Designing a minibinder against shikimate kinase

The binder covers a largely helical surface of shikimate kinase from Lachnospiraceae, together with a neighbouring strand and loops. Leucine, methionine and tyrosine side chains lie there among charged ones, mostly glutamates.

Target sequence: MLNKKIILCGFMASGKTTVGRALAKEINTHYIDTDELLIEAYEMDIPTIFTKHGEDYFRDLEHETAKKVSEMPAGVISTGGGMLTFDRNGEVLKKGGTIICLVRDFDKIYEDLLSDTNRPLARDKSKEELKQMYDMRILKYQKYADYTVENNGSIEDCVKKIISIIDGN

Starting binder sequence: SSEDLTRIYSLQMKIRLKVFKLGRMSSISEEEISEFESDMFELYELLRDFMEKKEDKLFILRAIAADIKNPELKAIAESFIRRVEQ

The binder has 86 residues and meets the target mainly through its first helix. All structures and binding outcomes here come from computation, not experiment. Each variant is made from the best design so far, called the reference, and compared with it.

1. What does Y9F do by removing a hydroxyl from the binder's first helix? Result: Predicted affinity decreases sharply, and the starting design remains the reference. Tyr9 rests against the target's His30, Met72 and Pro73, whereas Phe9 keeps no consistent contact. The hydroxyl may help position the ring, but no hydrogen bond to the target is seen that would explain so large a loss.

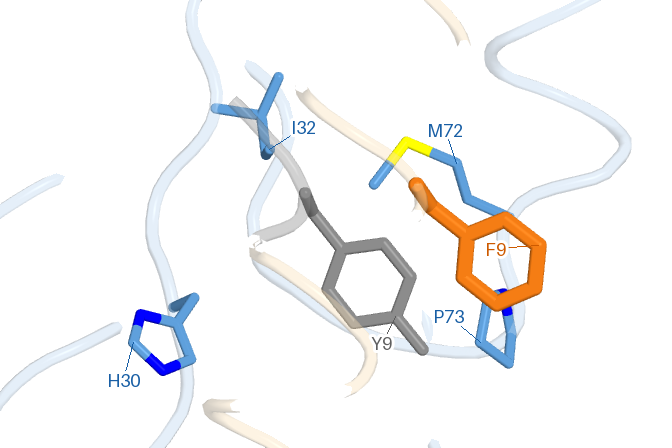
Y9F beside target His30, Met72 and Pro73, with the old side chain gray, the new one orange and target residues blue. These views use one predicted model apiece and draw its polar contacts as dashes; the discussion ignores those that don't recur across predictions.

2. How does L17A, which shortens a side chain midway along the same helix, affect binding? Result: The variant scores far below the reference and is dropped. Leu17 nestles among the target's Leu37, Leu38 and Thr65, and with alanine the binder cannot be placed reliably. A lone methyl group probably leaves this mostly nonpolar hollow unfilled.

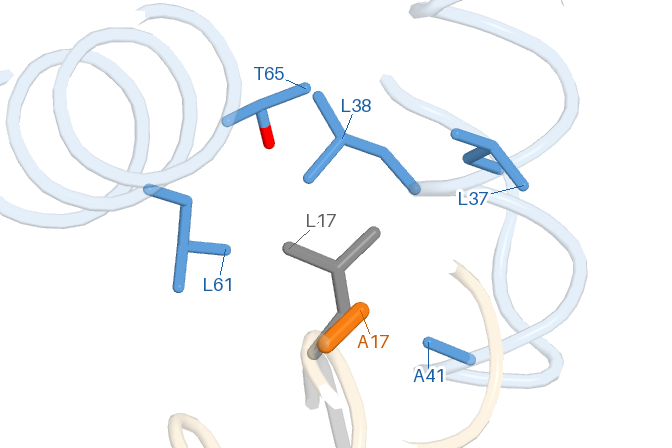
L17A with target Leu37, Leu38, Ala41, Leu61 and Thr65.

3. What happens with Y9T, which trades the aromatic side chain for a small, branched alcohol? Result: The binder is predicted to bind more weakly, so Tyr9 stays. Thr9 still meets the target's Met72 and adds Ile32, but gives up His30 and Pro73. Threonine seems too short to span the patch, although its remaining contacts may explain why it costs less than phenylalanine.

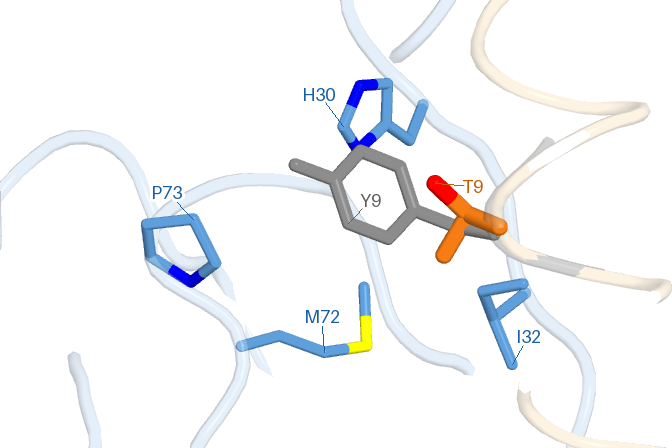
Y9T with target His30, Ile32, Met72 and Pro73.

4. S2K puts a long, positive side chain near the binder's amino terminus. How does it fare? Result: The change is predicted to be deleterious and is not kept. Ser2 lies against the target's loop residues Asn28 and Thr29, while Lys2 only grazes these and His30. Elsewhere, binder Phe20 reaches target Asp60 and binder Asp67 forms a salt bridge with target Lys68. These gains apparently fail to offset a looser fit at the loop.

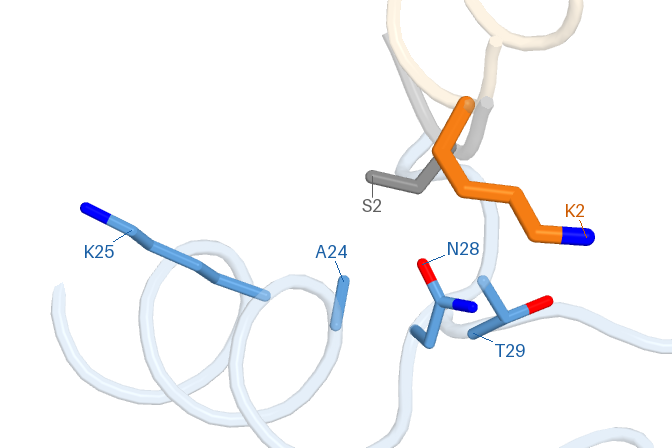
S2K near target Ala24, Lys25, Asn28 and Thr29.

5. What follows from F20W, which enlarges an aromatic ring toward the far end of the first helix? Result: Predicted affinity increases, and this variant becomes the reference. Trp20 keeps the contacts of Phe20 with the target's Leu61 and Glu64 and extends to Tyr57 and Asp60. The broader indole probably helps by covering more of that target helix. Meanwhile, binder Ser2 trades packing against target Thr29 for a hydrogen bond to its backbone, and binder Leu17 loses touch with target Leu38.

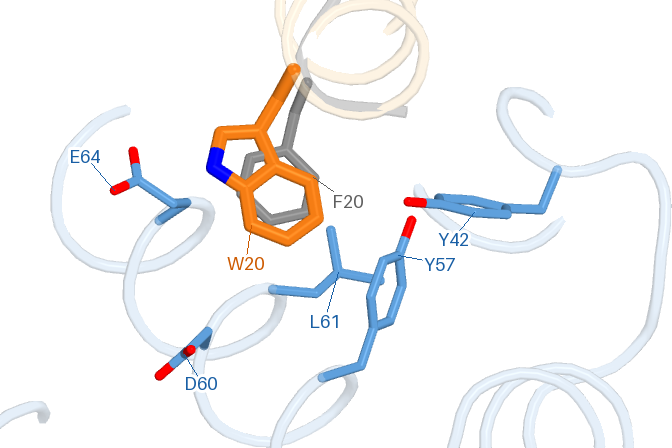
F20W with target Tyr42, Tyr57, Asp60, Leu61 and Glu64.

6. How does W20V, placing a compact aliphatic group at that position, compare? Result: It is predicted to be severely damaging, so Trp20 is retained. Valine still touches the target's Asp60, Leu61 and Glu64 but misses Tyr57, and the binder shifts. Its Ser2 and Thr6 lose their hydrogen bonds to the target backbone, and its Leu5 leaves target His30. New contacts, from binder Gln12 to target Lys68 and from binder Met13 to target Ala41 and Thr65, do not compensate. A large ring here may keep the whole helix seated.

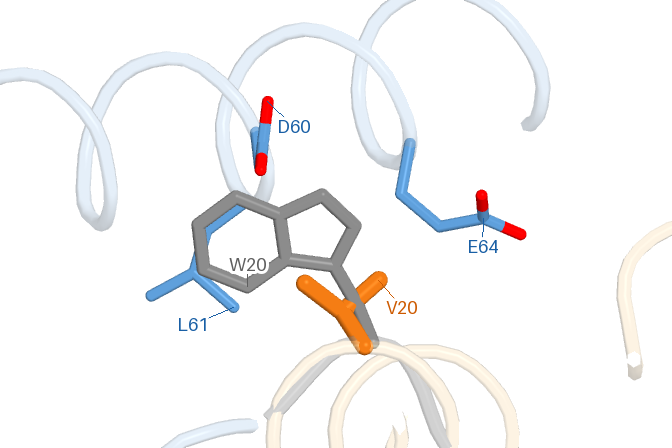
W20V with target Asp60, Leu61 and Glu64, the old binder overlaid on the new pose.

7. What is the effect of T6S, which removes a methyl group opposite the target's strand? Result: The change is predicted to be neutral, and the reference stands. Like Thr6, Ser6 contacts the target's His30 and hydrogen bonds to the backbone of Tyr31, suggesting that the methyl adds little. Binder Ser2 goes back from hydrogen bonding with target Thr29 to simply lying against it.

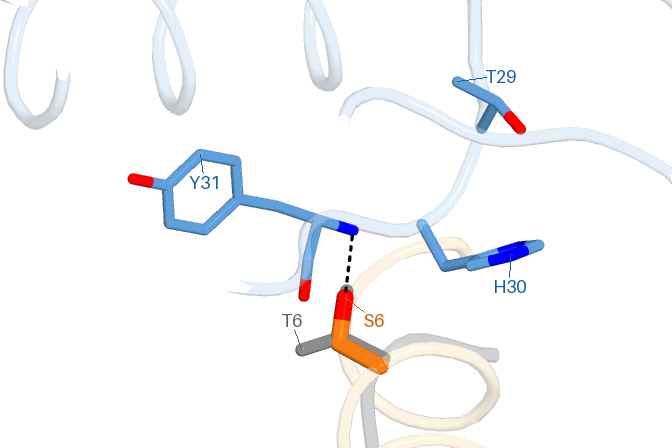
T6S beside target Thr29, His30 and Tyr31.

8. S10F swaps a small polar residue in the first helix for a bulky nonpolar one. What happens? Result: The variant scores about level with the reference and is not adopted. Ser10 only skims the target's Tyr31, Ile32 and Leu37, while Phe10 presses against Ile32, Glu36, Leu37 and Glu40. Binder Arg24, however, loses target Tyr57. That loss, or the cost of covering acidic groups with a nonpolar ring, may cancel the added packing.

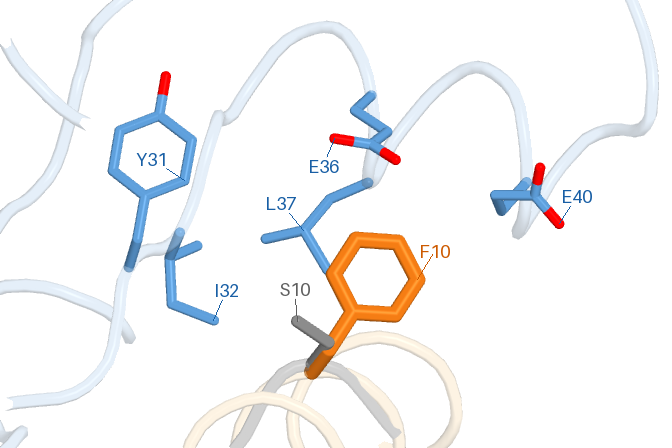
S10F with target Tyr31, Ile32, Glu36, Leu37 and Glu40.

9. How does the binder respond to L17Y, which brings a ring and a hydroxyl to the middle of the helix? Result: It is predicted to bind far more weakly, and Leu17 stays. In the reference, leucine fits against the target's Leu37 and Thr65, but tyrosine yields no dependable binding arrangement. Taken with the alanine variant, this suggests a site that needs a nonpolar side chain of about leucine's size and shape.

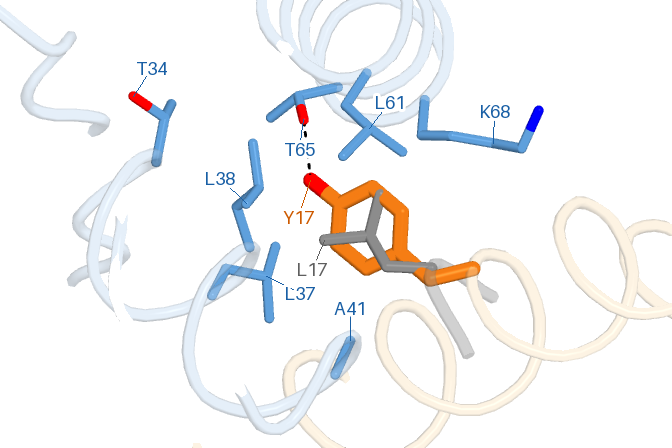
L17Y among target residues including Leu37, Leu38, Leu61 and Thr65.

10. What does F59A do by removing a ring from the binder's third helix? Result: Predicted affinity is essentially unchanged, and the reference is kept. Phe59 merely brushes the target's Glu71 and Pro73, and Ala59 makes no lasting contact. The position appears peripheral to binding, though this says little about its role in the binder's own fold.

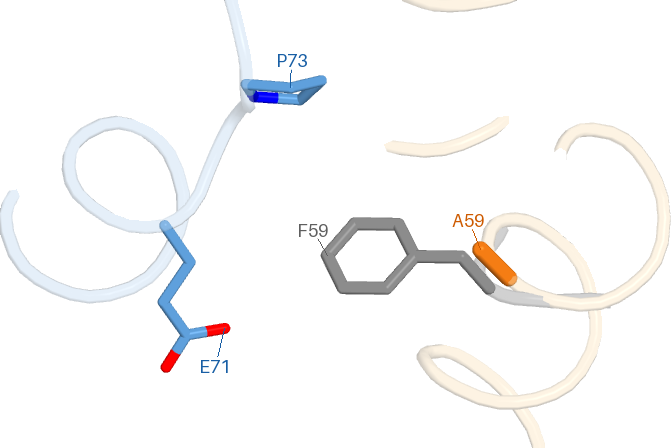
F59A near target Glu71 and Pro73.

11. How does S2H, with an imidazole at the start of the first helix, perform? Result: It is predicted to be tolerated, with no clear gain, so Ser2 remains. The serine's hydrogen bond to the backbone of target Thr29 gives way to histidine contacts with Lys25, Asn28 and Thr29. This looks like an even exchange, in which histidine stays close to the loop as lysine does not.

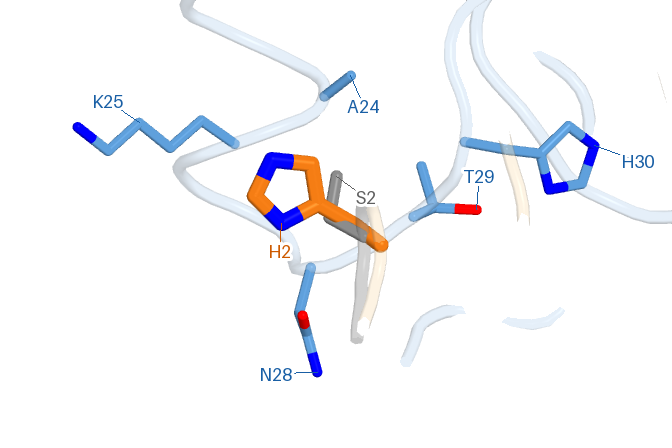
S2H with target Ala24, Lys25, Asn28, Thr29 and His30.

12. K14L replaces a charged side chain in the first helix with a nonpolar one. What is the outcome? Result: The variant scores about the same as the reference and is set aside. Lys14 makes only glancing contact with the target's Leu37, Glu40 and Ala41. Leu14 settles against Glu40 and Ala41, and binder Leu17 regains target Leu38. The contacts alone do not explain why this extra packing brings no benefit.

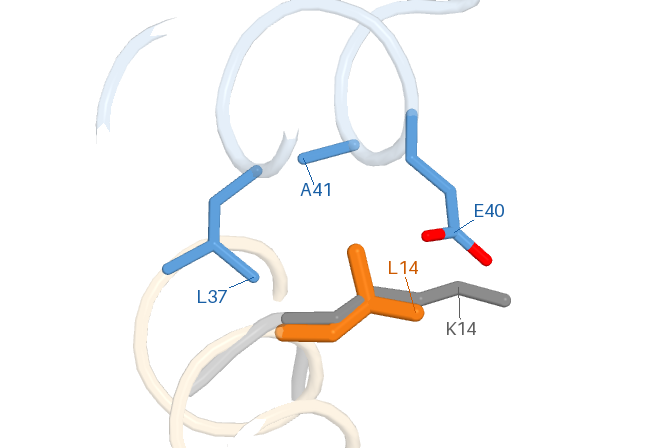
K14L opposite target Leu37, Glu40 and Ala41.

13. What comes of Y9K, which substitutes a flexible, charged chain for the ring? Result: Predicted affinity decreases steeply, and the change is discarded. Lys9 retains the target's His30 but loses Met72 and Pro73, and binder Ser2 loses its hydrogen bond to target Thr29. A charged group is probably a poor match for methionine and proline. Lysine and phenylalanine both lose Met72 while the less costly threonine keeps it, hinting that this contact matters.

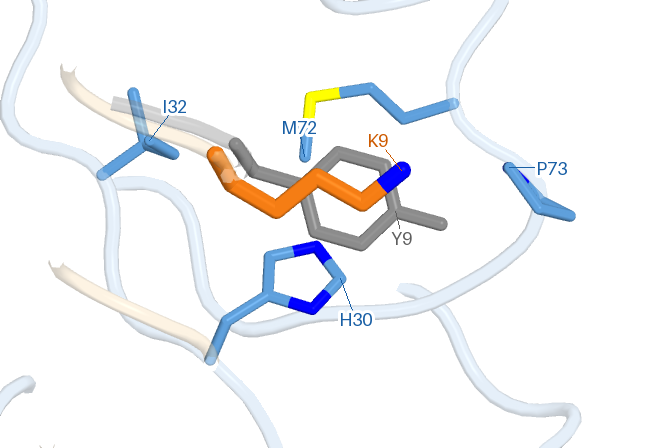
Y9K with target His30, Ile32, Met72 and Pro73.

14. How does K14V, which introduces a short, branched nonpolar side chain, compare with the reference? Result: The change is predicted to be advantageous and joins Trp20 in a new reference. Val14 sits firmly against the target's Leu37, Glu40 and Ala41, which lysine only grazes. Binder Arg7 also gains a salt bridge to target Glu40, while binder Ser2 exchanges its hydrogen bond to target Thr29 for packing. Because leucine is neutral here, losing the charge seems insufficient. Valine's contact with Leu37, the new salt bridge, or both may make the difference.

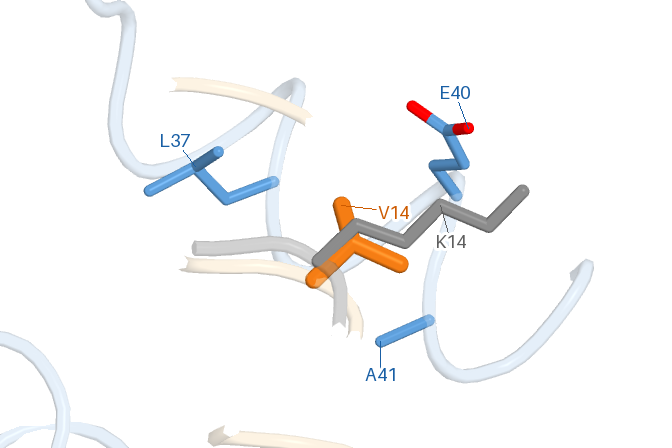
K14V opposite target Leu37, Glu40 and Ala41.

15. M13Y puts a rigid ring in place of a flexible side chain at the centre of the interface. How does it fare? Result: The variant scores below the reference, so Met13 stays. Methionine bridges the target's Leu37, Lys68 and Met72. Tyr13 keeps Leu37 and Lys68 but loses Met72, and binder Tyr9 loses target Pro73. The ring probably adapts less well to this space and disturbs its neighbour one helical turn away.

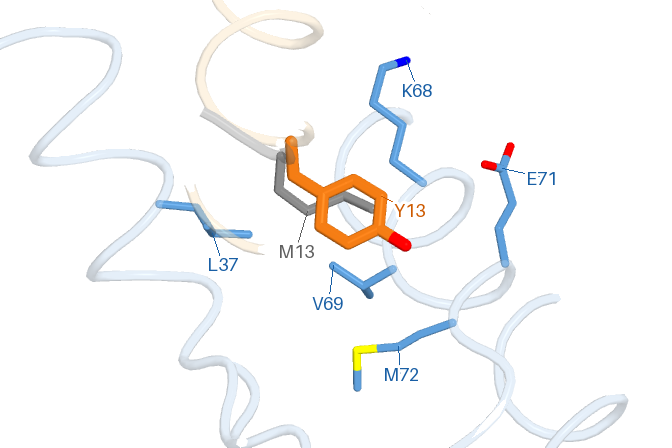
M13Y with target Leu37, Lys68, Val69, Glu71 and Met72.

16. What happens with R16L, which removes a positive charge from the first helix? Result: The change is predicted to be neutral and is not carried forward. Arg16 forms a salt bridge with the target's Glu71 but also lies against the similarly charged Lys68. Leu16 keeps the Lys68 contact while shedding both attraction and repulsion, which may roughly cancel. Binder Asp67 makes a mixed gain too, pairing with target Lys68 while approaching the negative Glu64.

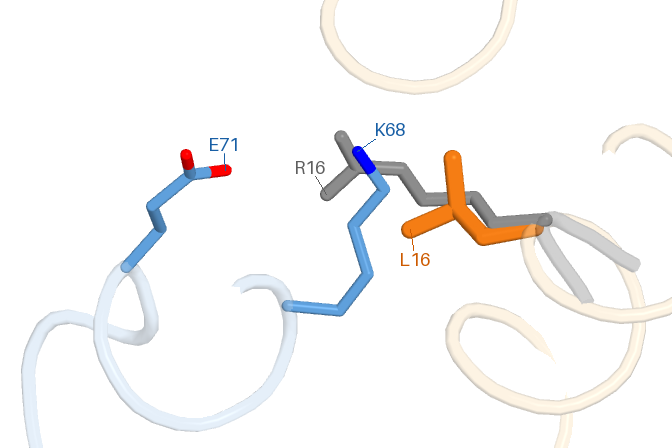
R16L beside target Lys68 and Glu71.

The best design overall carries F20W and K14V and is predicted to bind much more tightly than the starting design, with a confidently modelled interface.

Final binder sequence: SSEDLTRIYSLQMVIRLKVWKLGRMSSISEEEISEFESDMFELYELLRDFMEKKEDKLFILRAIAADIKNPELKAIAESFIRRVEQ

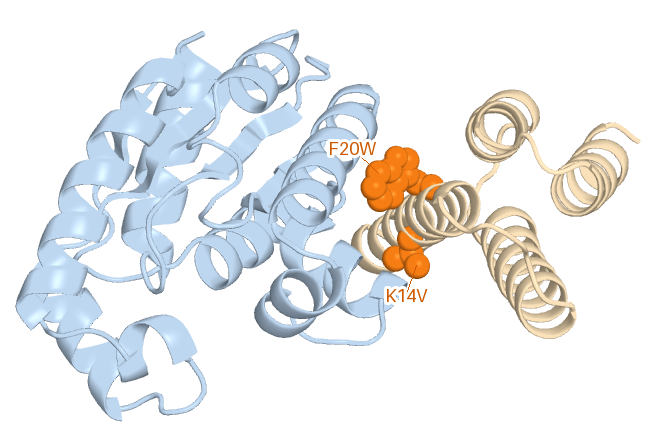
The whole final complex, with the target pale blue, the binder pale orange and the changed side chains, Val14 and Trp20, as orange spheres.

Against this target, the predictions favor a helix whose interface is carried by binder positions 9, 13, 14, 17 and 20. They prefer tyrosine at 9 for the target's His30, Met72 and Pro73, and flexible methionine at 13 between target Leu37, Lys68 and Met72. Compact valine suits position 14 against target Leu37, Glu40 and Ala41, leucine suits 17 against target Leu37 and Thr65, and broad tryptophan suits 20, reaching from target Tyr57 to Glu64.

Around this core, a small hydroxyl-bearing residue at binder position 6 hydrogen bonds to the target's strand, and binder Arg7 pairs with target Glu40. Binder positions 10, 16 and 59 accept the replacements tried, so added contact alone does not guarantee a predicted gain. The predictions argue against replacing the binder's Tyr9, even with phenylalanine, and against lysine at 2, tyrosine at 13, a much smaller or bulkier residue at 17, or a small one at 20.